The target is an mRNA interferase from Hyphomicrobiales.

Target sequence: MTTTTPAEKRFEPGEVYWVDLDPVVGSEQGGRRPVLILSDESLHRISGRILVCPITSNRQFWPTKVIIPPGCVVSGALLTDQARMLDRARARRYIGRLPDDLTVRVKHRIAAYMGIAPTLEPEAP

Starting minibinder sequence: HGDTLKEEDEVIERVLRYLAAIFKNVEGYVPPTAEPVIKGFRELYEILEKKLAKVRKRMREEAQ

Predicted starting complex, target first:
Amino acid sequence: MTTTTPAEKRFEPGEVYWVDLDPVVGSEQGGRRPVLILSDESLHRISGRILVCPITSNRQFWPTKVIIPPGCVVSGALLTDQARMLDRARARRYIGRLPDDLTVRVKHRIAAYMGIAPTLEPEAP
Amino acid sequence: HGDTLKEEDEVIERVLRYLAAIFKNVEGYVPPTAEPVIKGFRELYEILEKKLAKVRKRMREEAQ
């Protein structure tokens, strides 16, 4: 039985984690928010950072929200205009996985905000 | 092992290339909807530039 070093956590696009926004030290309170992981493991490994999209429980329509379908591991809406990079150490607890097509839809929205086509690769000469 | 450093170089260089293209696309104006992600990408770019330099230094040292 081959075991890998158990200390390294792997994050995959589509996974949902609880993230602490503030440090909890002694009597300090912290805010927790579920976030959707958007970035690949290779980015996490080389940088120690994760690209995330926060989730709100407020499902009321807003143009930049992507509503999470019923039956998923979390309910609410993805705040696609608040995606950001975080230190991966802030991800505390794995919650589950959202459907892949939802993750792709979120990535496309964020790319559009930056004026980019969904596939950003140099084409062959 | 040497393959790991080469893999790291290739991944970092590709990510830096993608980030540079993104920055060119928002040159002069970053829409408010993109501000948090672009800020994070600028910081990531600086981190990865420094890391690439270190990876390439180690590759040169291991080749000796």
């Amino acid at each position: 039985m081959t075991t890998t070093t158990p200390a390294e956590k792997r994050f995959e696009p589509g996974e949902v984690y609880w993230v602490d926004l503030d440090p909890v030290v002694g009597s300090e309170q912290g805010g927790r928010r579920p976030v959707l992981i958007l970035s690949d493991e290779s980015l996490h490994r080389i940088s120690g950072r994760i690209l995330v999209c926060p989730i709100t429980s407020n499902r009321q329509f807003w143009p930049t929200k992507v509503i999470i379908p019923p039956g998923c591991v979390v309910s609410g809406a993805l705040l696609t205009d608040q995606a950001r990079m975080l230190d991966r150490a802030r991800a505390r607890r794995y919650i589950g996985r959202l459907p892949d097509d939802l993750t792709v839809r979120v990535k496309h929205r964020i790319a559009a905000y930056m004026g980019i086509a969904p596939t950003l690769e140099p084409e062959a000469p | 092992h040497g393959d790991t450093l080469k893999e790291e170089d290739e991944v970092i260089e590709r990510v830096l290339r993608y980030l540079a293209a993104i920055f060119k696309n928002v040159e002069g104006y970053v829409p408010p909807t993109a501000e948090p992600v672009i800020k994070g990408f600028r910081e990531l770019y600086e981190i990865l530039e420094k890391k690439l330099a270190k990876v390439r230094k180690r590759m040169r040292e291991e080749a000796q």

All structures and binding effects described here are computed predictions, and none has been measured.

## Variant 1: E43L

E43L is predicted to bind far more weakly than the starting design. Glu43, on binder helix 2, forms a salt bridge with target Arg49. Leucine cannot pair with that charge, which probably explains why the variant has no reliable modelled placement.

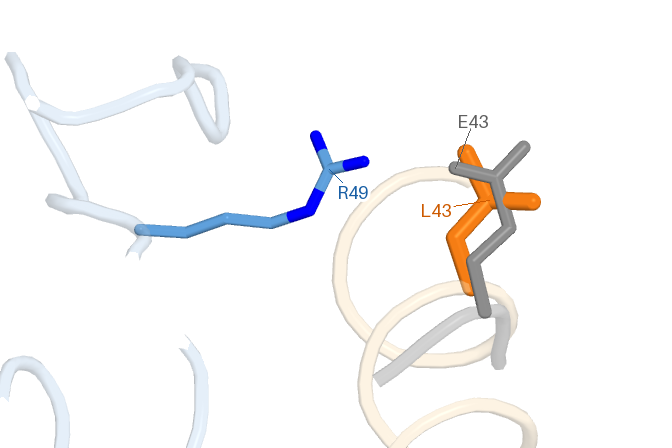
E43L beside target Arg49, with the old side chain gray, the new one orange and the target blue. Dashes in these pictures mark polar contacts in a single prediction; some don't hold up in repeat predictions, and the text doesn't count them.

## Variant 2: L44E

L44E ranks worse than the parent. Binder Leu44, also on helix 2, rests against target Leu43, and with glutamate the binding mode becomes uncertain. The likely cost is stripping water from a carboxylate to press it against a nonpolar surface.

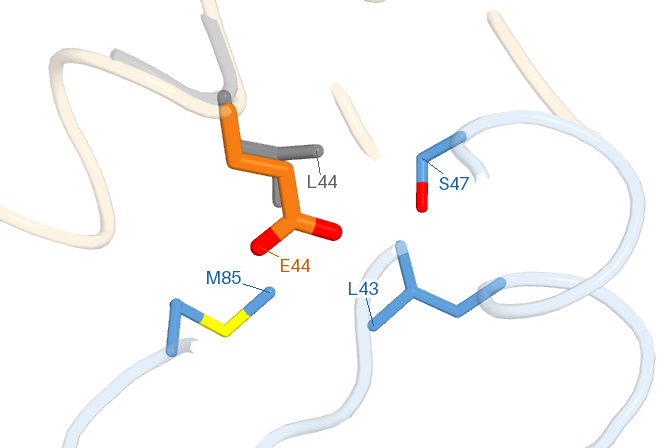
L44E overlaid on the parent's pose, near target Leu43, Ser47 and Met85.

## Variant 3: I47W+K51R

The calculation strongly disfavors I47W+K51R. On binder helix 2, Ile47 only grazes target Arg49, while Lys51 lies against target Ile46 and hydrogen-bonds to its backbone. Arginine keeps the charge but changes the donor geometry, and tryptophan adds bulk. Either could explain why no convincing complex emerges.

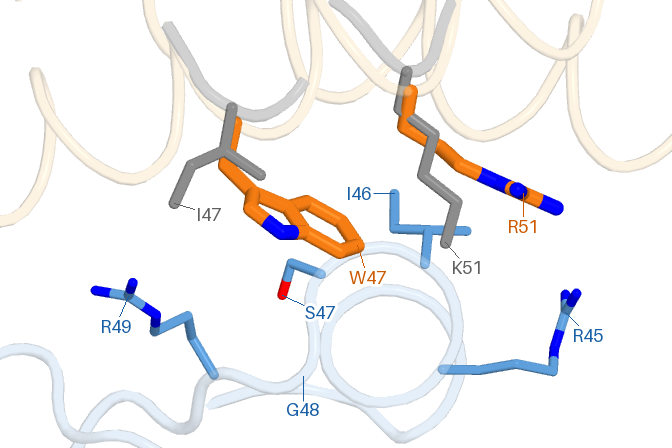
I47W+K51R overlaid on the parent's pose, along target Arg45 to Arg49.

## Variant 4: N25S+F41Y

N25S+F41Y is expected to reduce affinity sharply. Asn25, on binder helix 1, hydrogen-bonds to the backbone of target Met114 and Gly115, while Phe41, on helix 2, sits among target Leu51, Met85 and Met114. The variant cannot be placed with confidence. Serine may fall short of the backbone, or tyrosine's hydroxyl may suit the hydrophobic patch poorly.

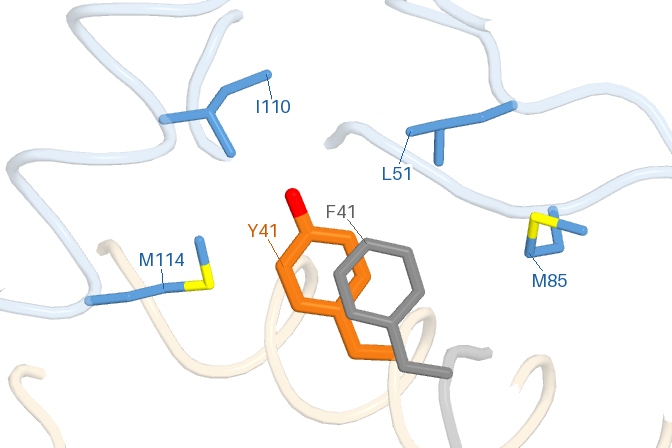
F41Y among target Leu51, Met85, Ile110 and Met114.

## Variant 5: A21S+L48V

A21S+L48V ranks far worse. Ala21, on binder helix 1, has no lasting target contact, whereas Leu48, on helix 2, covers target Ile46 and Ser47. Valine has less reach, and both new residues are poorer helix formers, so packing or helix stability could suffer. The modelled complex is too uncertain to say which.

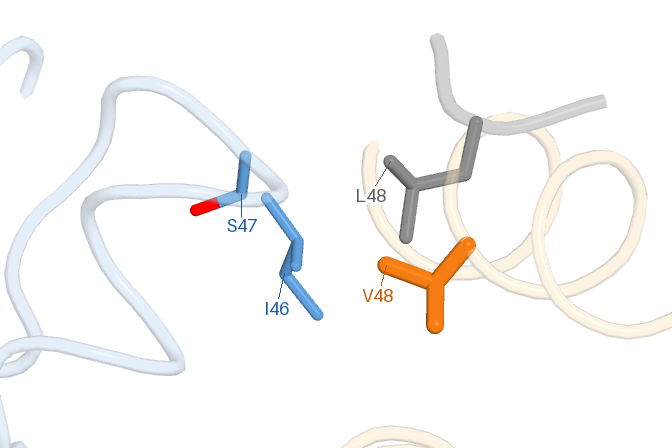
L48V beside target Ile46 and Ser47.

## Variant 6: T33N

T33N is predicted to bind more tightly and becomes the parent. On binder helix 2, threonine and asparagine both lie against target Asp81 and Tyr113, so the contacts do not explain the gain. An amide may simply suit these partly polar neighbors better.

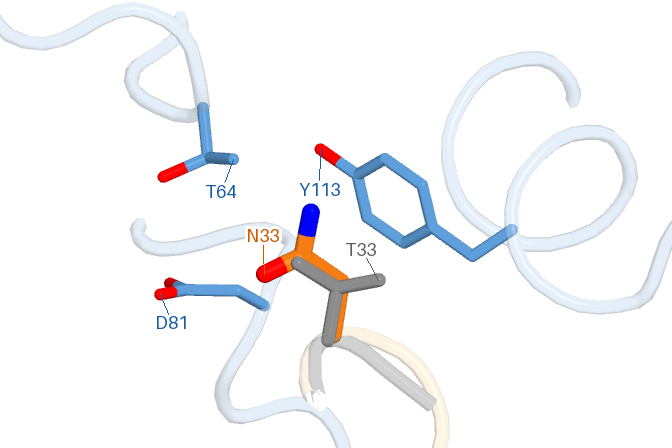
T33N with target Thr64, Asp81 and Tyr113.

## Variant 7: D3W

D3W leaves predicted affinity essentially unchanged and is not carried forward. Asp3, in the binder's N-terminal loop, has no steady partner, while tryptophan reaches target Ser42, Arg45 and Ile46. The cost of ordering a flexible terminus may offset the added packing.

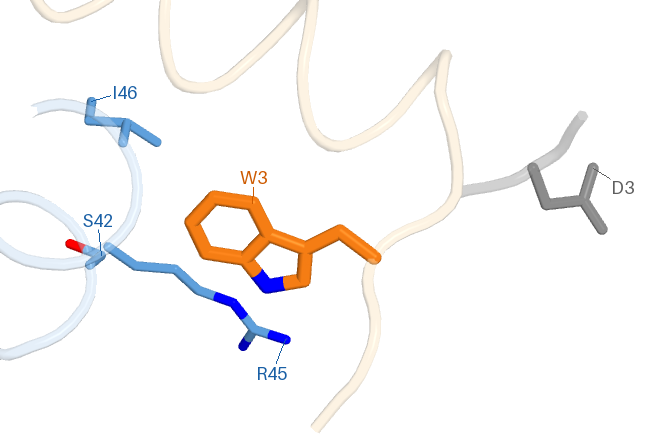
D3W near target Ser42, Arg45 and Ile46, with the parent overlaid on the new pose.

## Variant 8: N25D+F41Y

N25D+F41Y is predicted to destabilize the complex greatly. Binder Asn25 hydrogen-bonds to the target backbone at Met114 and Gly115, and binder Phe41 meets target Met85 and Met114; the variant has no dependable pose. Aspartate lacks asparagine's side-chain donor. Tyrosine is again suspect, but its effect cannot be separated from the change at position 25.

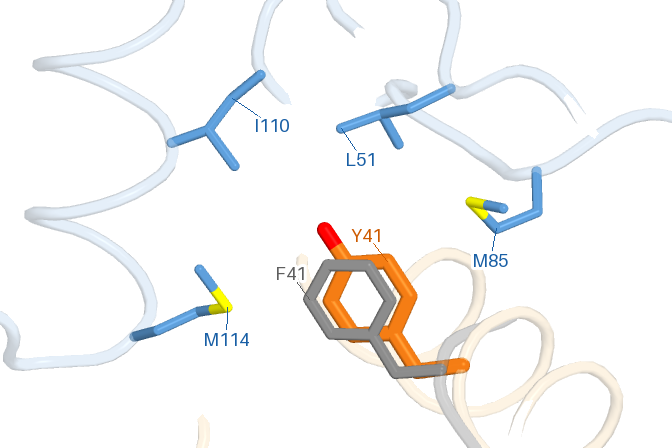
F41Y overlaid on the parent's pose, among target Leu51, Met85, Ile110 and Met114.

## Variant 9: I12P+L48Y

I12P+L48Y ranks far below the parent. Binder Ile12 and Leu48 converge on target Ile46 from different helices, with Leu48 also touching target Ser47. Proline probably disrupts helix 1, and tyrosine may crowd the site, consistent with the lack of a well-defined complex.

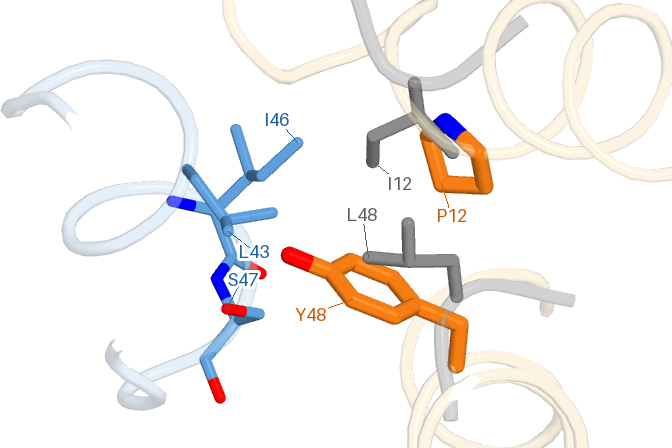
I12P+L48Y overlaid on the parent's pose, near target Leu43, Ile46 and Ser47.

## Variant 10: N25D+N33Y

A large loss of affinity is expected for N25D+N33Y. In the parent, Asn25 bonds to the target backbone and Asn33 meets target Asp81 and Tyr113, but the variant's placement is unresolved. Aspartate could be repelled by backbone carbonyls, or tyrosine could be too large for its site.

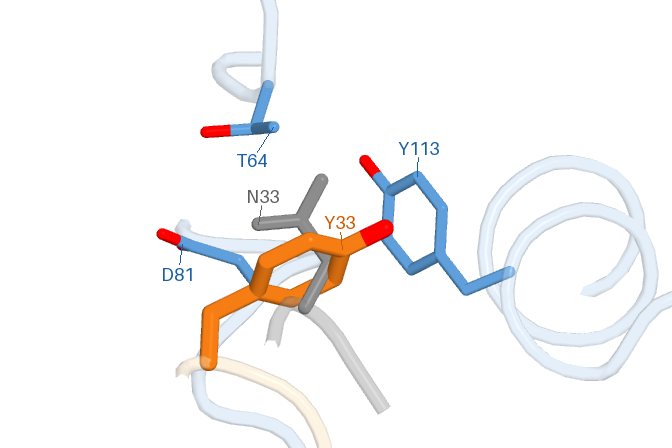
N33Y overlaid on the parent's pose, with target Thr64, Asp81 and Tyr113.

## Variant 11: I22L+V37I

I22L+V37I is strongly disfavored by the calculation. Leu22, on binder helix 1, keeps target Ile116 and adds Met114. Ile37, on helix 2, keeps target Ile110 and Met114 and adds packing against Leu51 and Ala83, but loses valine's backbone hydrogen bond to Ala83. The extra methyl group may push the main chains apart, although the new branching at position 22 could equally be responsible.

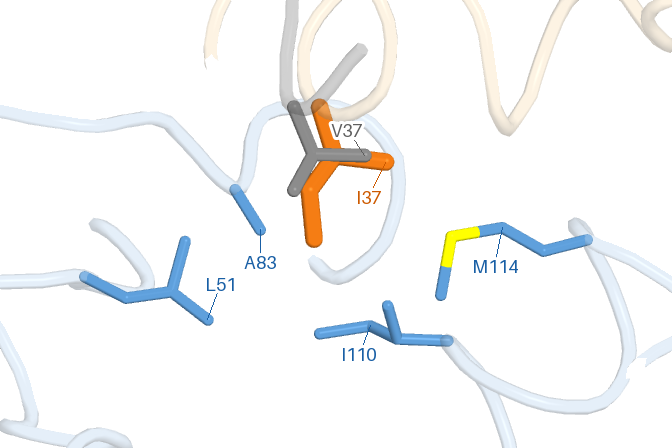
V37I among target Leu51, Ala83, Ile110 and Met114.

## Variant 12: Y18A+N25R

Y18A+N25R is expected to enhance affinity, and both helix 1 substitutions join the parent. Binder Tyr18 hydrogen-bonds to target Glu121 in the starting model, but has no persistent contact in the T33N parent, and alanine makes none. Binder Arg25 keeps the bond to the target backbone at Gly115 and loses that at Met114. The contacts offer no clear explanation; a longer, charged donor or the removal of an idle ring might help.

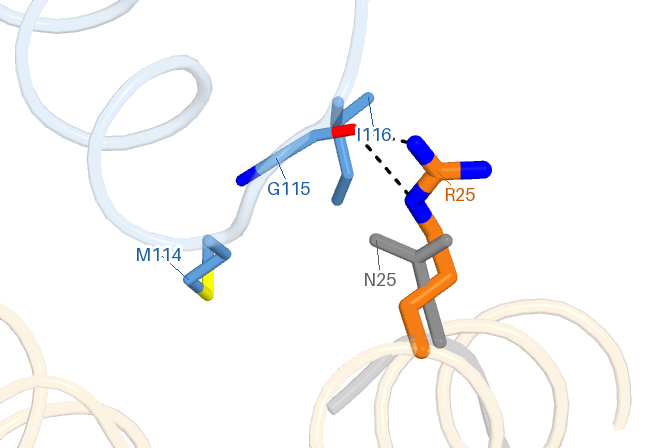
N25R beside target Met114, Gly115 and Ile116.

## Variant 13: V11L+I22F

V11L+I22F is predicted to bind much more weakly. On binder helix 1, position 11 keeps target Ile46 and adds Ser42, while position 22 keeps target Ile116 and adds Met114. Elsewhere in the binder, Val37 gains packing against target Ala83, but Val26 loses target Met114 and Phe41 loses target Met85. The larger side chains seem to shift the fit across the interface.

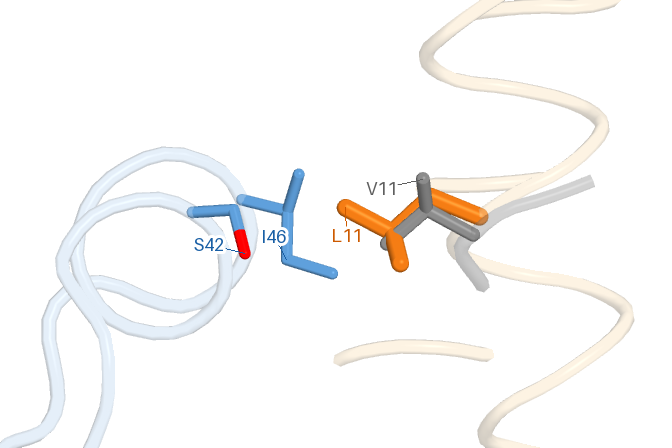
V11L beside target Ser42 and Ile46.

## Variant 14: I22Q

I22Q ranks far worse. Binder Ile22 makes a hydrophobic contact with target Ile116, and glutamine leaves no credible docking arrangement. This substitution isolates position 22 and suggests that a polar amide is a poor partner for the target's aliphatic side chain.

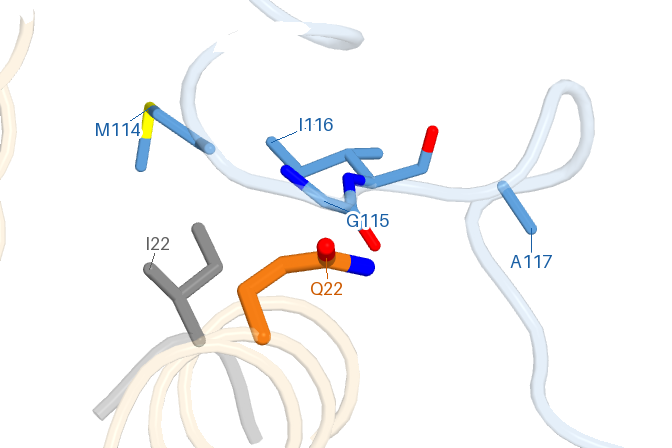
I22Q near target Met114, Gly115, Ile116 and Ala117.

## Variant 15: D3W+P36M

D3W+P36M is predicted to stabilize the complex and becomes the parent. Unlike aspartate, binder Trp3 lies across target Ser42, Arg45 and Ile46. Met36, on binder helix 2, keeps proline's contact with target Gln82 and extends to Arg84. Binder His1 gains a backbone hydrogen bond to target Arg45, while binder Val26 loses target Met114.

D3W alone is neutral on an earlier parent, which hints that methionine's reach or helix preference matters. P36M is not tested alone, however, and the substitutions may cooperate.

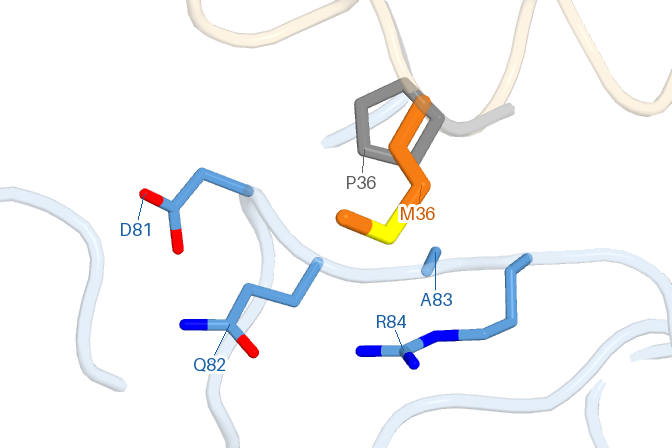
P36M alongside target Asp81, Gln82, Ala83 and Arg84.

## Variant 16: L48W

L48W is expected to reduce affinity severely. Binder Leu48 fits against target Ile46 and Ser47, whereas tryptophan yields no trustworthy pose. The indole is probably too bulky. Together with the paired valine and tyrosine variants, this suggests a site matched to leucine's size and shape.

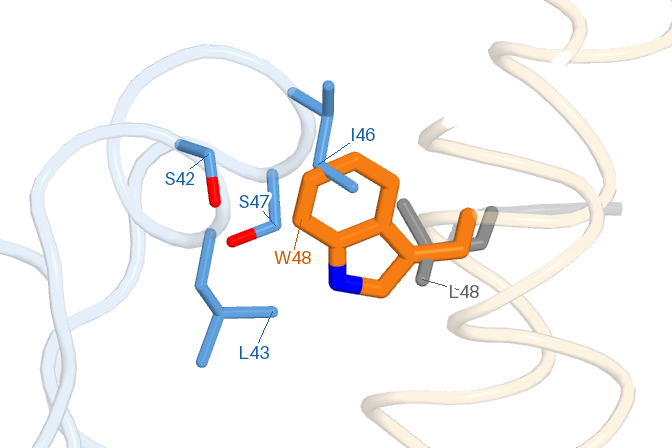
L48W overlaid on the parent's pose, near target Ser42, Leu43, Ile46 and Ser47.

## Variant 17: R25K+P31E

R25K+P31E ranks level with the parent, which is retained. Binder Arg25 hydrogen-bonds to the backbone of target Gly115 and touches Ile116, whereas lysine only rests against Gly115. In the binder's connecting loop, Glu31 engages target Tyr113, which proline merely brushes. Binder Val26 regains target Met114, but binder Val37 loses its backbone bond to target Ala83. These gains and losses may cancel.

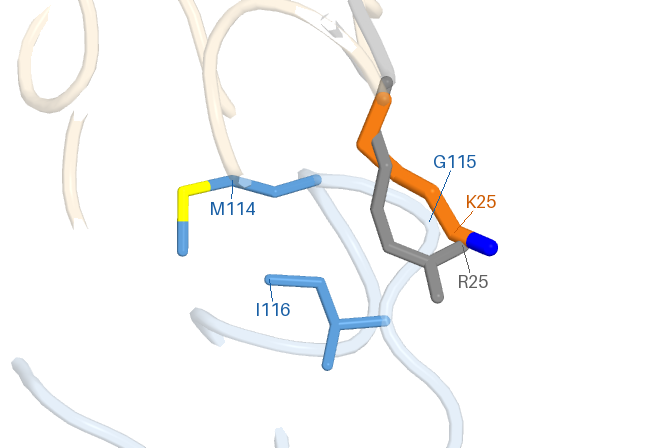
R25K beside target Met114, Gly115 and Ile116.

## Variant 18: I22A+I38M

The calculation heavily disfavors I22A+I38M. Alanine at binder position 22 no longer reaches target Ile116. Met38, on binder helix 2, keeps isoleucine's contact with target Met114, which binder Val26 and Ala34 now also touch. Losing isoleucine's fit at position 22 is a plausible cause, given the other variants there, though I38M may contribute.

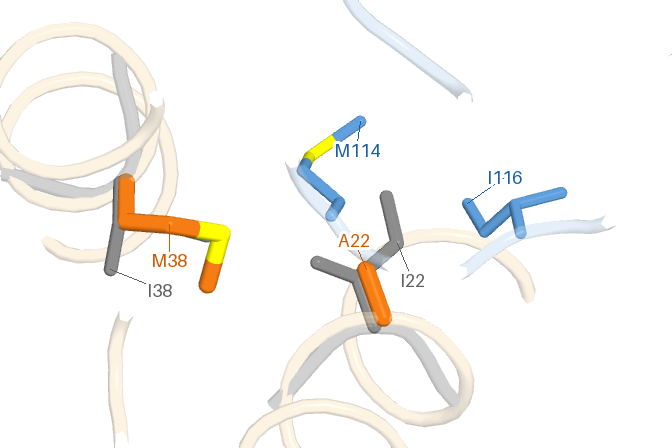
I22A+I38M with target Met114 and Ile116.

## The final design and the target's preferences

The best design is variant 15, which carries D3W+Y18A+N25R+T33N+P36M and ranks far better than the start, with a confidently predicted interface.

Final sequence: HGWTLKEEDEVIERVLRALAAIFKRVEGYVPPNAEMVIKGFRELYEILEKKLAKVRKRMREEAQ

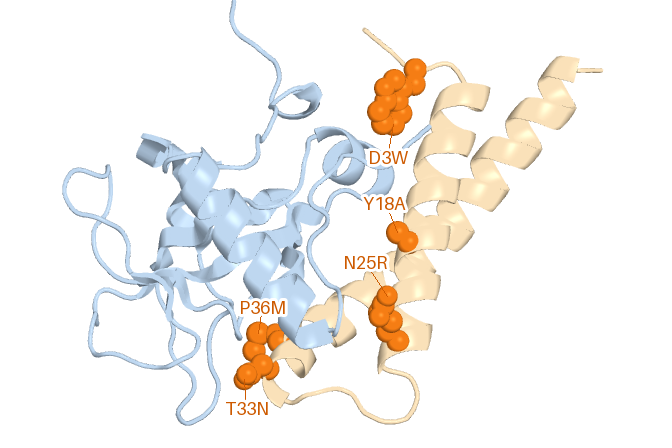
The final complex, with the target pale blue, the binder pale orange and side chains that differ from the start as orange spheres.

The predictions favor a closely fitted hydrophobic face spanning both binder helices. Binder Val11, Ile12, Val15 and Leu48 gather around target Ile46, joined by Trp3 from the loop. Binder Leu44 covers target Leu43 and Met85, and binder Phe41 meets target Leu51, Met85 and Met114. The binder's branched Val37, Ile38 and Ile22 meet target Ile110, Met114 and Ile116, respectively. Single substitutions give the clearest support for keeping Ile22, Leu44 and Leu48.

Around this face, the predictions favor an acidic residue at binder position 43 opposite target Arg49, and asparagine at 33 beside target Asp81 and Tyr113. Paired substitutions give less direct support to a hydrogen-bond donor at binder position 25, near the backbone of target Gly115, and to methionine at 36 combined with tryptophan at 3. The best design also keeps the backbone bond between binder Val37 and target Ala83.

The calculation argues against removing the salt bridge, putting polar groups at binder positions 22 or 44, and placing a large aromatic at 48. Tyrosine at 41 and proline within helix 1 are also suspect, though seen only in pairs. Extra contact alone is a poor guide, since side chains that touch more of this target can still belong to a design predicted to bind far more weakly.